A binder for the bacterial TipAS antibiotic-recognition domain-containing protein faces a problem of mixed chemistry. The largely helical site sets aromatic and aliphatic side chains, which favor burial, among amides and charged groups, which need water or a polar partner. A helical minibinder of 86 residues must accommodate both kinds at once. All structures and outcomes described here are computational predictions, untested by experiment.

Target sequence: MEKAGIFEGFTPEEEEYYSKEAERLYDPETVRESNRKWKSYRAIEQKRILAEGKAVYLDMIAAMPKGAGSPEVQAIVGRWRANMSHFWTPRLEQLVPLAENYGADPRFKSNFDAMSPGLAEFMGESVRIYVEKLKG

Starting binder sequence: SPETLADFIFKLMDYVNEQYIKAKEAAQSEEGSDEAEKMADTLMAVLQRLQALADILMATGSEGEGIDEELIEEIKEILEEIEESQ

Each candidate carries one substitution in the binder and is compared with the reference, the best design up to that point.

## Position 60

Introduced into the reference, threonine 60 to tyrosine produces no net change in predicted binding. Thr60, in the second helix, has no consistent partner, whereas the tyrosine reaches the target's Asp27. Elsewhere, binder Asp41 gains a salt bridge to target Lys47, and binder Leu71 meets target Val31. These additions bring no evident benefit, and threonine stays.

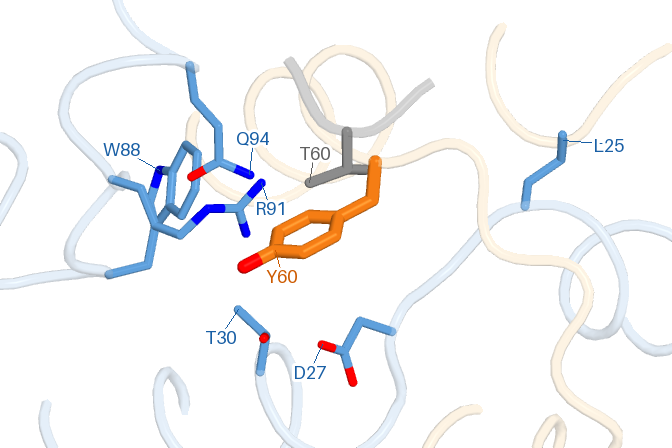
Threonine 60 to tyrosine near target Asp27, Thr30 and Trp88, with the old side chain gray, the new one orange and target residues blue. These views use one predicted model apiece and draw its polar contacts as dashes; the text counts only contacts that most of the models share.

## Position 55

Modeling suggests that, upon changing aspartate 55 to tyrosine, the binder loses much of its affinity. Asp55, in the second helix, lies against the target's Trp88 and Leu98 and hydrogen-bonds to its Tyr102. The candidate cannot be placed on the target with confidence. Aromatic surroundings might seem to invite a ring, but this space probably suits a short hydrogen-bond acceptor better.

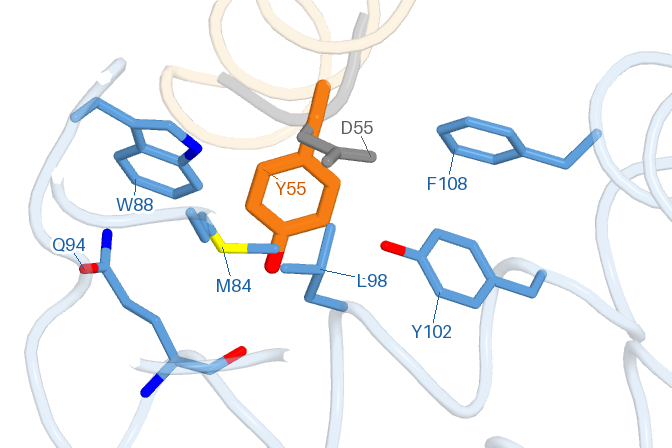
Aspartate 55 to tyrosine, overlaid on the earlier pose, among target Trp88, Leu98 and Tyr102.

## Position 51

With glutamine 51 to leucine introduced, the predicted affinity rises. Gln51, also in the second helix, only grazes the target's Tyr102, Phe108 and Phe112; leucine packs against Tyr57, Phe108 and Phe112. A hydrocarbon side chain plausibly suits these rings better than an amide, which is costly to strip of water.

The binder shifts, gaining a hydrogen bond from its Asn17 to target Asn111, while its Gln48 leaves target Leu50 and its Asp55 leaves target Trp88. This candidate becomes the reference.

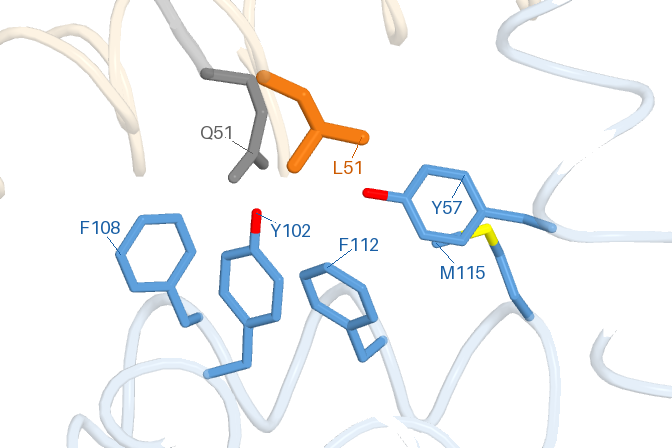
Glutamine 51 to leucine beside target Tyr57, Tyr102, Phe108 and Phe112.

## Position 6

In the new reference, alanine 6 to tyrosine produces a large loss in predicted binding. Ala6, in the first helix, scarcely reaches the target's Arg107, while tyrosine rests on both Arg107 and Phe108. Binder Met58 also picks up target Asn101, and binder Ala45 loses target Leu50. These contacts do not readily explain so large a loss. Alanine is kept.

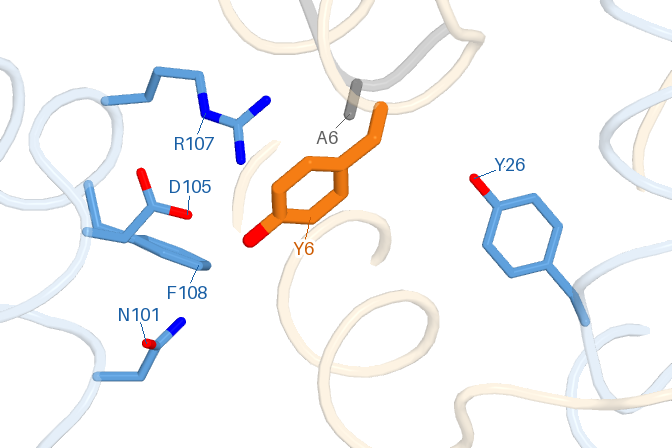
Alanine 6 to tyrosine near target Asp105, Arg107 and Phe108.

## Position 62

Upon substitution of serine 62 to valine, the modeled binder loses affinity. Ser62 lies in the loop after the second helix, lightly touching the target's Tyr26. Valine instead meets Asp27, a carboxylate that offers little to a nonpolar group, and its branching may also constrain the loop. The reference stands.

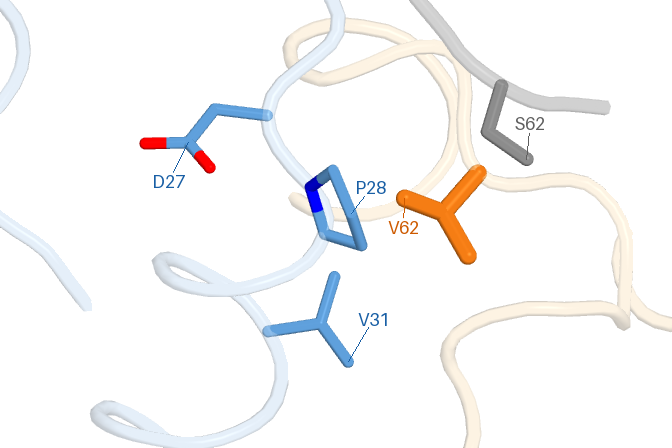
Serine 62 to valine, with the old binder overlaid on the new pose, near target Asp27, Pro28 and Val31.

## Position 59

With alanine 59 to leucine in place, the computed affinity falls. Ala59, late in the second helix, sits against the target's Trp88. Leucine keeps that contact and extends to Gln94 and Leu98, and the binder moves, bringing its Tyr15 to target Ile6 and its Arg49 to target Phe87. The methyl group of alanine may already fill the available space, so that extra bulk displaces the helix. Leucine is not retained.

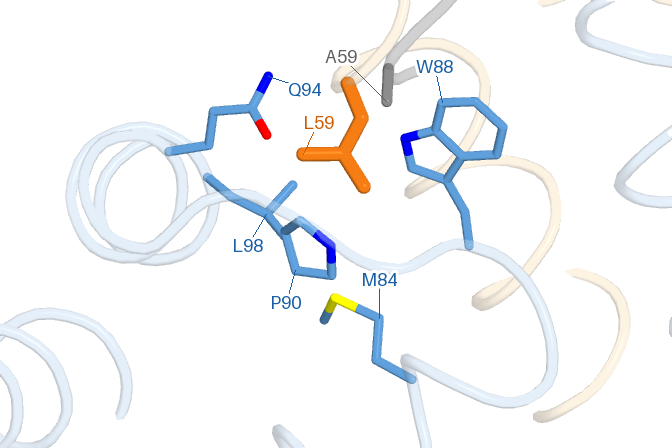
Alanine 59 to leucine beside target Trp88, Gln94 and Leu98.

## Position 65

Introduced into the reference, glutamate 65 to methionine produces a large gain in predicted binding. Glu65, in the loop between the second and third helices, just brushes the target's Leu25. Methionine settles against Tyr26 and Pro28, whose rings probably suit a flexible, nonpolar chain far better than a carboxylate.

The pose adjusts as well. Binder Asn17, Met44 and Arg49 now pack against target Asn111, Met115 and Phe87, respectively, while binder Gln48 leaves target Lys54 and Arg49 leaves target Trp38. The new reference carries both Leu51 and Met65.

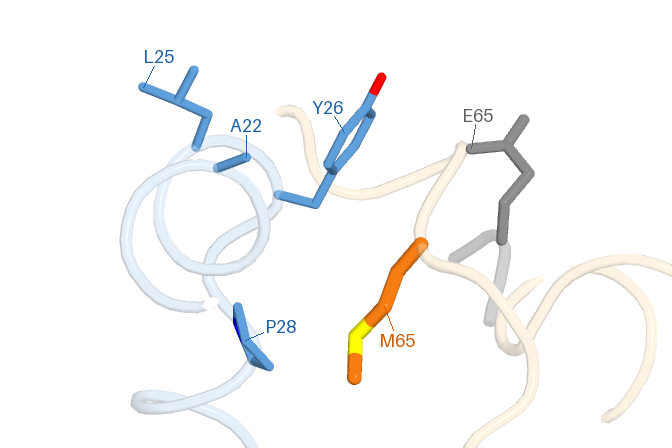
Glutamate 65 to methionine near target Leu25, Tyr26 and Pro28.

## Position 71

Modeling suggests that, upon changing leucine 71 to isoleucine, the binder retains about the same affinity. Leu71, in the third helix, lies on the target's Val31 and Arg32; its isomer lies on Asn35 in a shifted pose. Contacts are traded elsewhere, with binder Arg49, for example, exchanging target Phe87 for Trp38 and Leu50. Similar size and nonpolar character may let the two arrangements balance. Leucine remains.

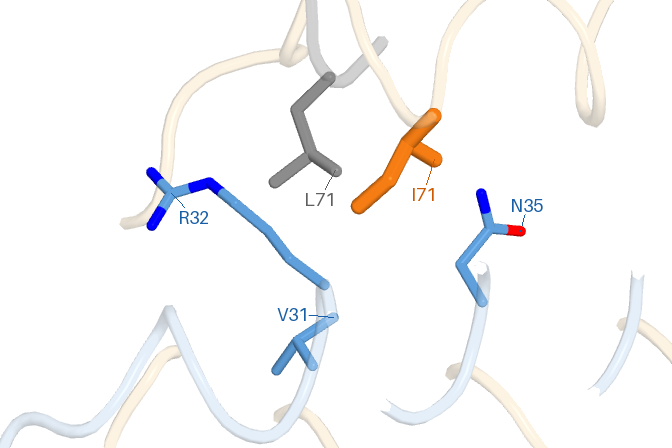
Leucine 71 to isoleucine beside target Val31, Arg32 and Asn35.

## Position 10

With phenylalanine 10 to valine introduced, the predicted affinity falls sharply. The binder's Phe10, in the first helix, packs against the target's Arg107 and Phe108, both good partners for an aromatic ring. The candidate docks differently, with valine against target Asn35 and Trp38. The ring therefore seems to help fix the binder's orientation, and it is kept.

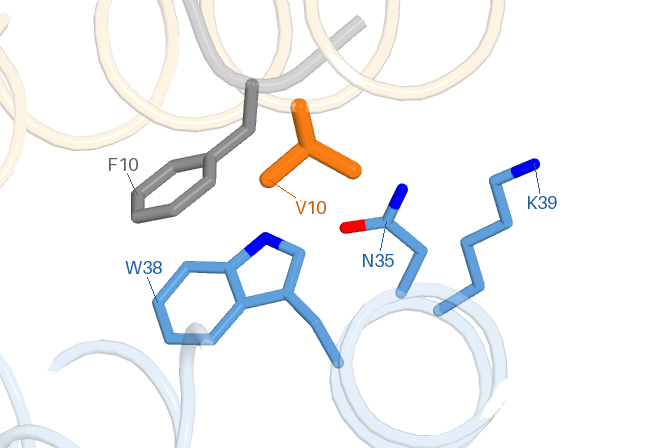
Phenylalanine 10 to valine, with the old binder overlaid on the new pose, near target Asn35, Trp38 and Lys39.

## Position 45

Placed in the reference, alanine 45 to glycine produces a large loss in computed binding. Ala45, in the second helix, rests on the target's Leu50, which glycine hardly reaches. Binder Arg49 also loses target Phe87, and binder Glu74 loses its hydrogen bond and packing with target Asn35. Removing the methyl group probably costs both a nonpolar contact and some helix stability. Alanine stays.

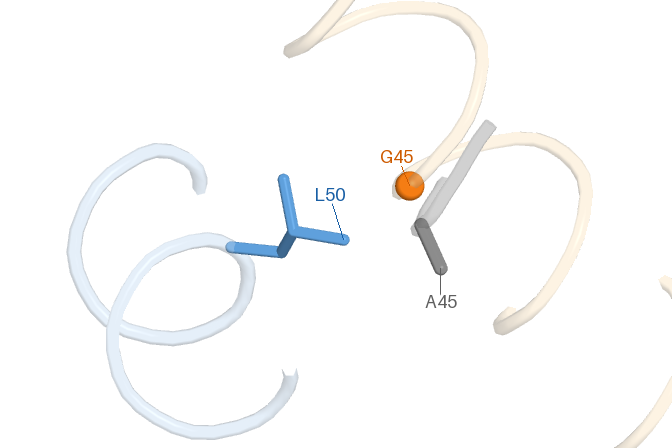
Alanine 45 to glycine, with the old binder overlaid on the new pose, opposite target Leu50.

## Position 64

Upon substitution of glycine 64 to leucine, the binder is predicted to lose much of its affinity. Gly64 adjoins Met65 in the loop and makes only glancing contact with the target's Tyr26. With leucine, no reliable binding arrangement emerges. Glycine can adopt backbone angles that are unfavorable for other residues, and the loop may depend on this freedom. The reference is unchanged.

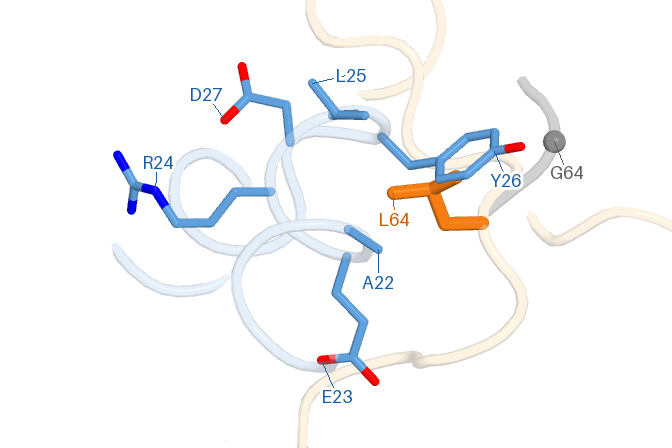
Glycine 64 to leucine, overlaid on the earlier pose, near target Leu25, Tyr26 and Asp27.

## Position 78

With isoleucine 78 to phenylalanine introduced, the modeled affinity drops steeply. Ile78, in the third helix, fits against the target's Asn35, Trp38 and Lys39, whereas phenylalanine finds no lasting partner. The binder shifts, and although its Gln48 gains target Lys54, its Glu74 loses packing on target Asn35 and Lys39, and its Asn17 on target Asn111. The rigid ring appears to be the wrong shape for this spot, so isoleucine is kept.

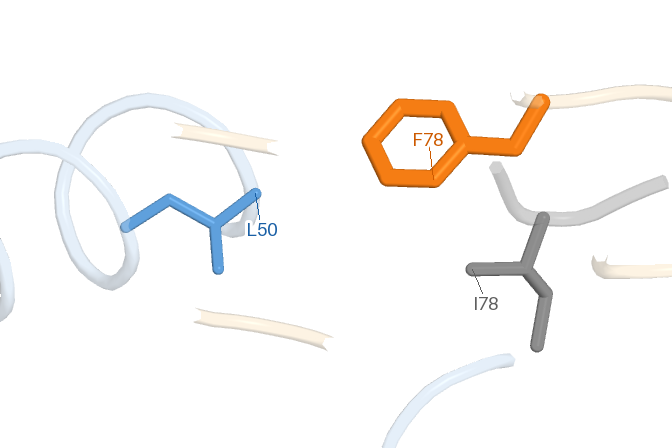
Isoleucine 78 to phenylalanine, with the old binder overlaid on the new pose and target Leu50 drawn.

## Position 52

Introduced into the reference, alanine 52 to glutamate produces a large loss in predicted binding. Ala52, midway along the second helix, packs against the target's Phe87. The glutamate candidate has no dependable pose. A likely reason is that it forces a longer, charged side chain into a close nonpolar contact. Alanine remains.

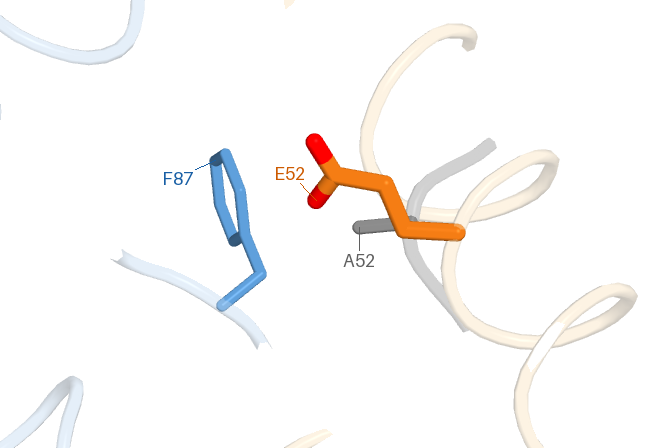
Alanine 52 to glutamate, overlaid on the earlier pose, beside target Phe87.

## Position 64, another side chain

Modeling suggests that, upon changing glycine 64 to valine, the binder loses a great deal of affinity. It docks in another way, and the loop position that skimmed the target's Tyr26 now skims Asn111. Since leucine and valine both fare badly where glycine contributes so little contact, loop geometry or lack of room is the likelier explanation. Glycine is retained.

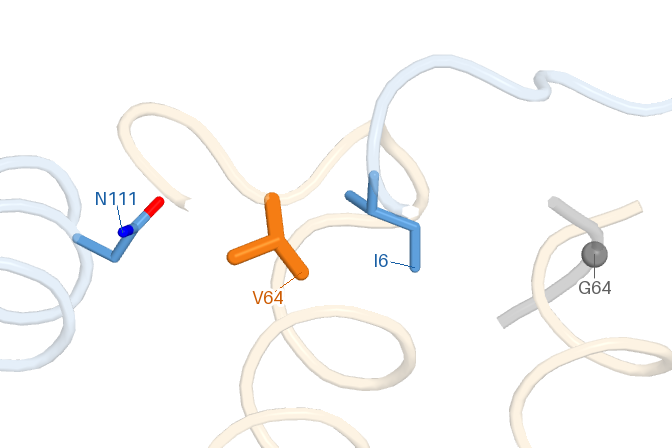
Glycine 64 to valine, with the old binder overlaid on the new pose, near target Ile6 and Asn111.

## Position 49

With arginine 49 to tyrosine introduced, the computed affinity falls greatly. Arg49, in the second helix, hydrogen-bonds to the target's Ser34 and Asn35 while lying against its Phe87. Tyrosine ends up on the target's Phe10 and Phe108 in a different binding mode. It presumably cannot reproduce arginine's combination of long reach and multiple hydrogen-bond donors, and it is not adopted.

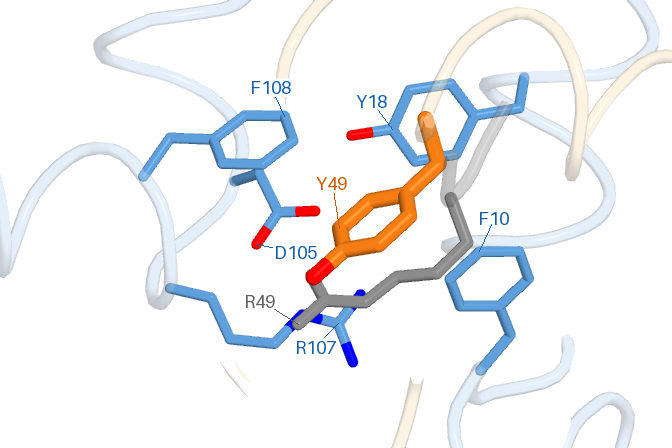
Arginine 49 to tyrosine, with the old binder overlaid on the new pose, near target Phe10, Arg107 and Phe108.

## Position 71, another side chain

In the reference, leucine 71 to serine produces a large loss in predicted binding. Serine gives up the packing on the target's Val31 and Arg32 and finds no stable replacement. As the pose shifts, binder Met65 loses target Tyr26, binder Asp68 loses its salt bridge to target Arg32, and binder Asn17 stops packing on target Asn111. Given that isoleucine is tolerated, the position seems to need nonpolar bulk more than an exact shape. Leucine stays.

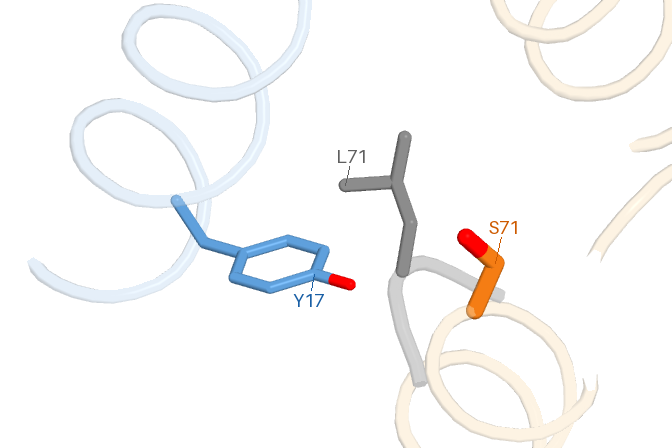
Leucine 71 to serine, with the old binder overlaid on the new pose and target Tyr17 drawn.

## Position 49, another side chain

Upon substitution of arginine 49 to lysine, the modeled binder loses much of its affinity. In place of arginine's contacts with the target's Ser34, Asn35 and Phe87, lysine occupies a different pose, packing on Ile6 and Phe108, hydrogen-bonding to Asn101 and pairing with Asp105, close to the like charge of Arg107. Positive charge alone appears insufficient. Together with the tyrosine result, this points to a need for the guanidinium group, and arginine is kept.

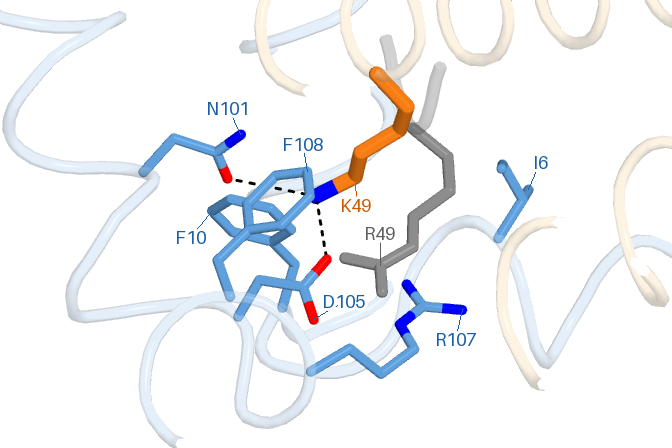
Arginine 49 to lysine, with the old binder overlaid on the new pose, near target Asn101, Asp105, Arg107 and Phe108.

## What the target asks of a binder

The best design combines glutamine 51 to leucine with glutamate 65 to methionine. It is predicted to bind far better than the starting design, with a confidently modeled interface.

Final binder sequence: SPETLADFIFKLMDYVNEQYIKAKEAAQSEEGSDEAEKMADTLMAVLQRLLALADILMATGSEGMGIDEELIEEIKEILEEIEESQ

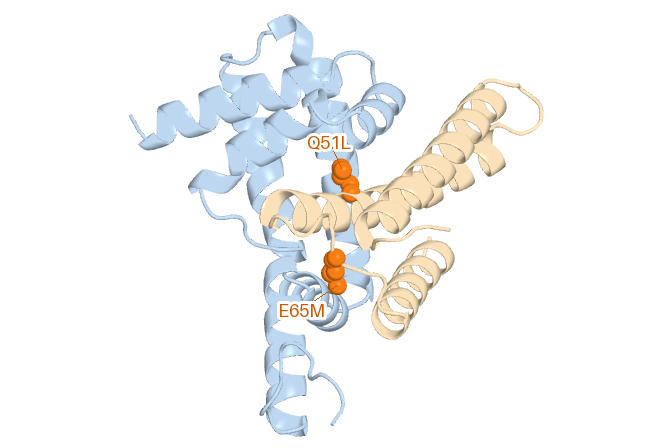
The final complex, with the target pale blue, the binder pale orange and the side chains that differ from the start as orange spheres.

The predictions favor nonpolar side chains where the binder faces the target's rings: Leu51 against target Phe112, Met65 against target Tyr26 and Pro28, and Phe10 against target Arg107 and Phe108. In the third helix they favor aliphatic bulk, with leucine or isoleucine at position 71 and isoleucine at 78. Along the second helix, alanine suits positions 45, 52 and 59, facing target Leu50, Phe87 and Trp88.

The favored polar groups have specific partners: binder Arg49 with target Ser34 and Asn35, and binder Asp55 with target Tyr102. The final model also pairs binder Asp7 and Glu63 with target Arg107, and binder Asp41, Asp68 and Glu74 with target Lys54, Arg32 and Lys39, although no candidate tests these salt bridges directly.

The predictions disfavor large rings at binder positions 6, 49, 55 and 78, charge at 52, extra bulk at 59, branched side chains at loop positions 62 and 64, lysine at 49, and trimming at 10, 45 or 71. Added contact helps in these models only where the side chain also appears to fit the space and chemistry opposite it.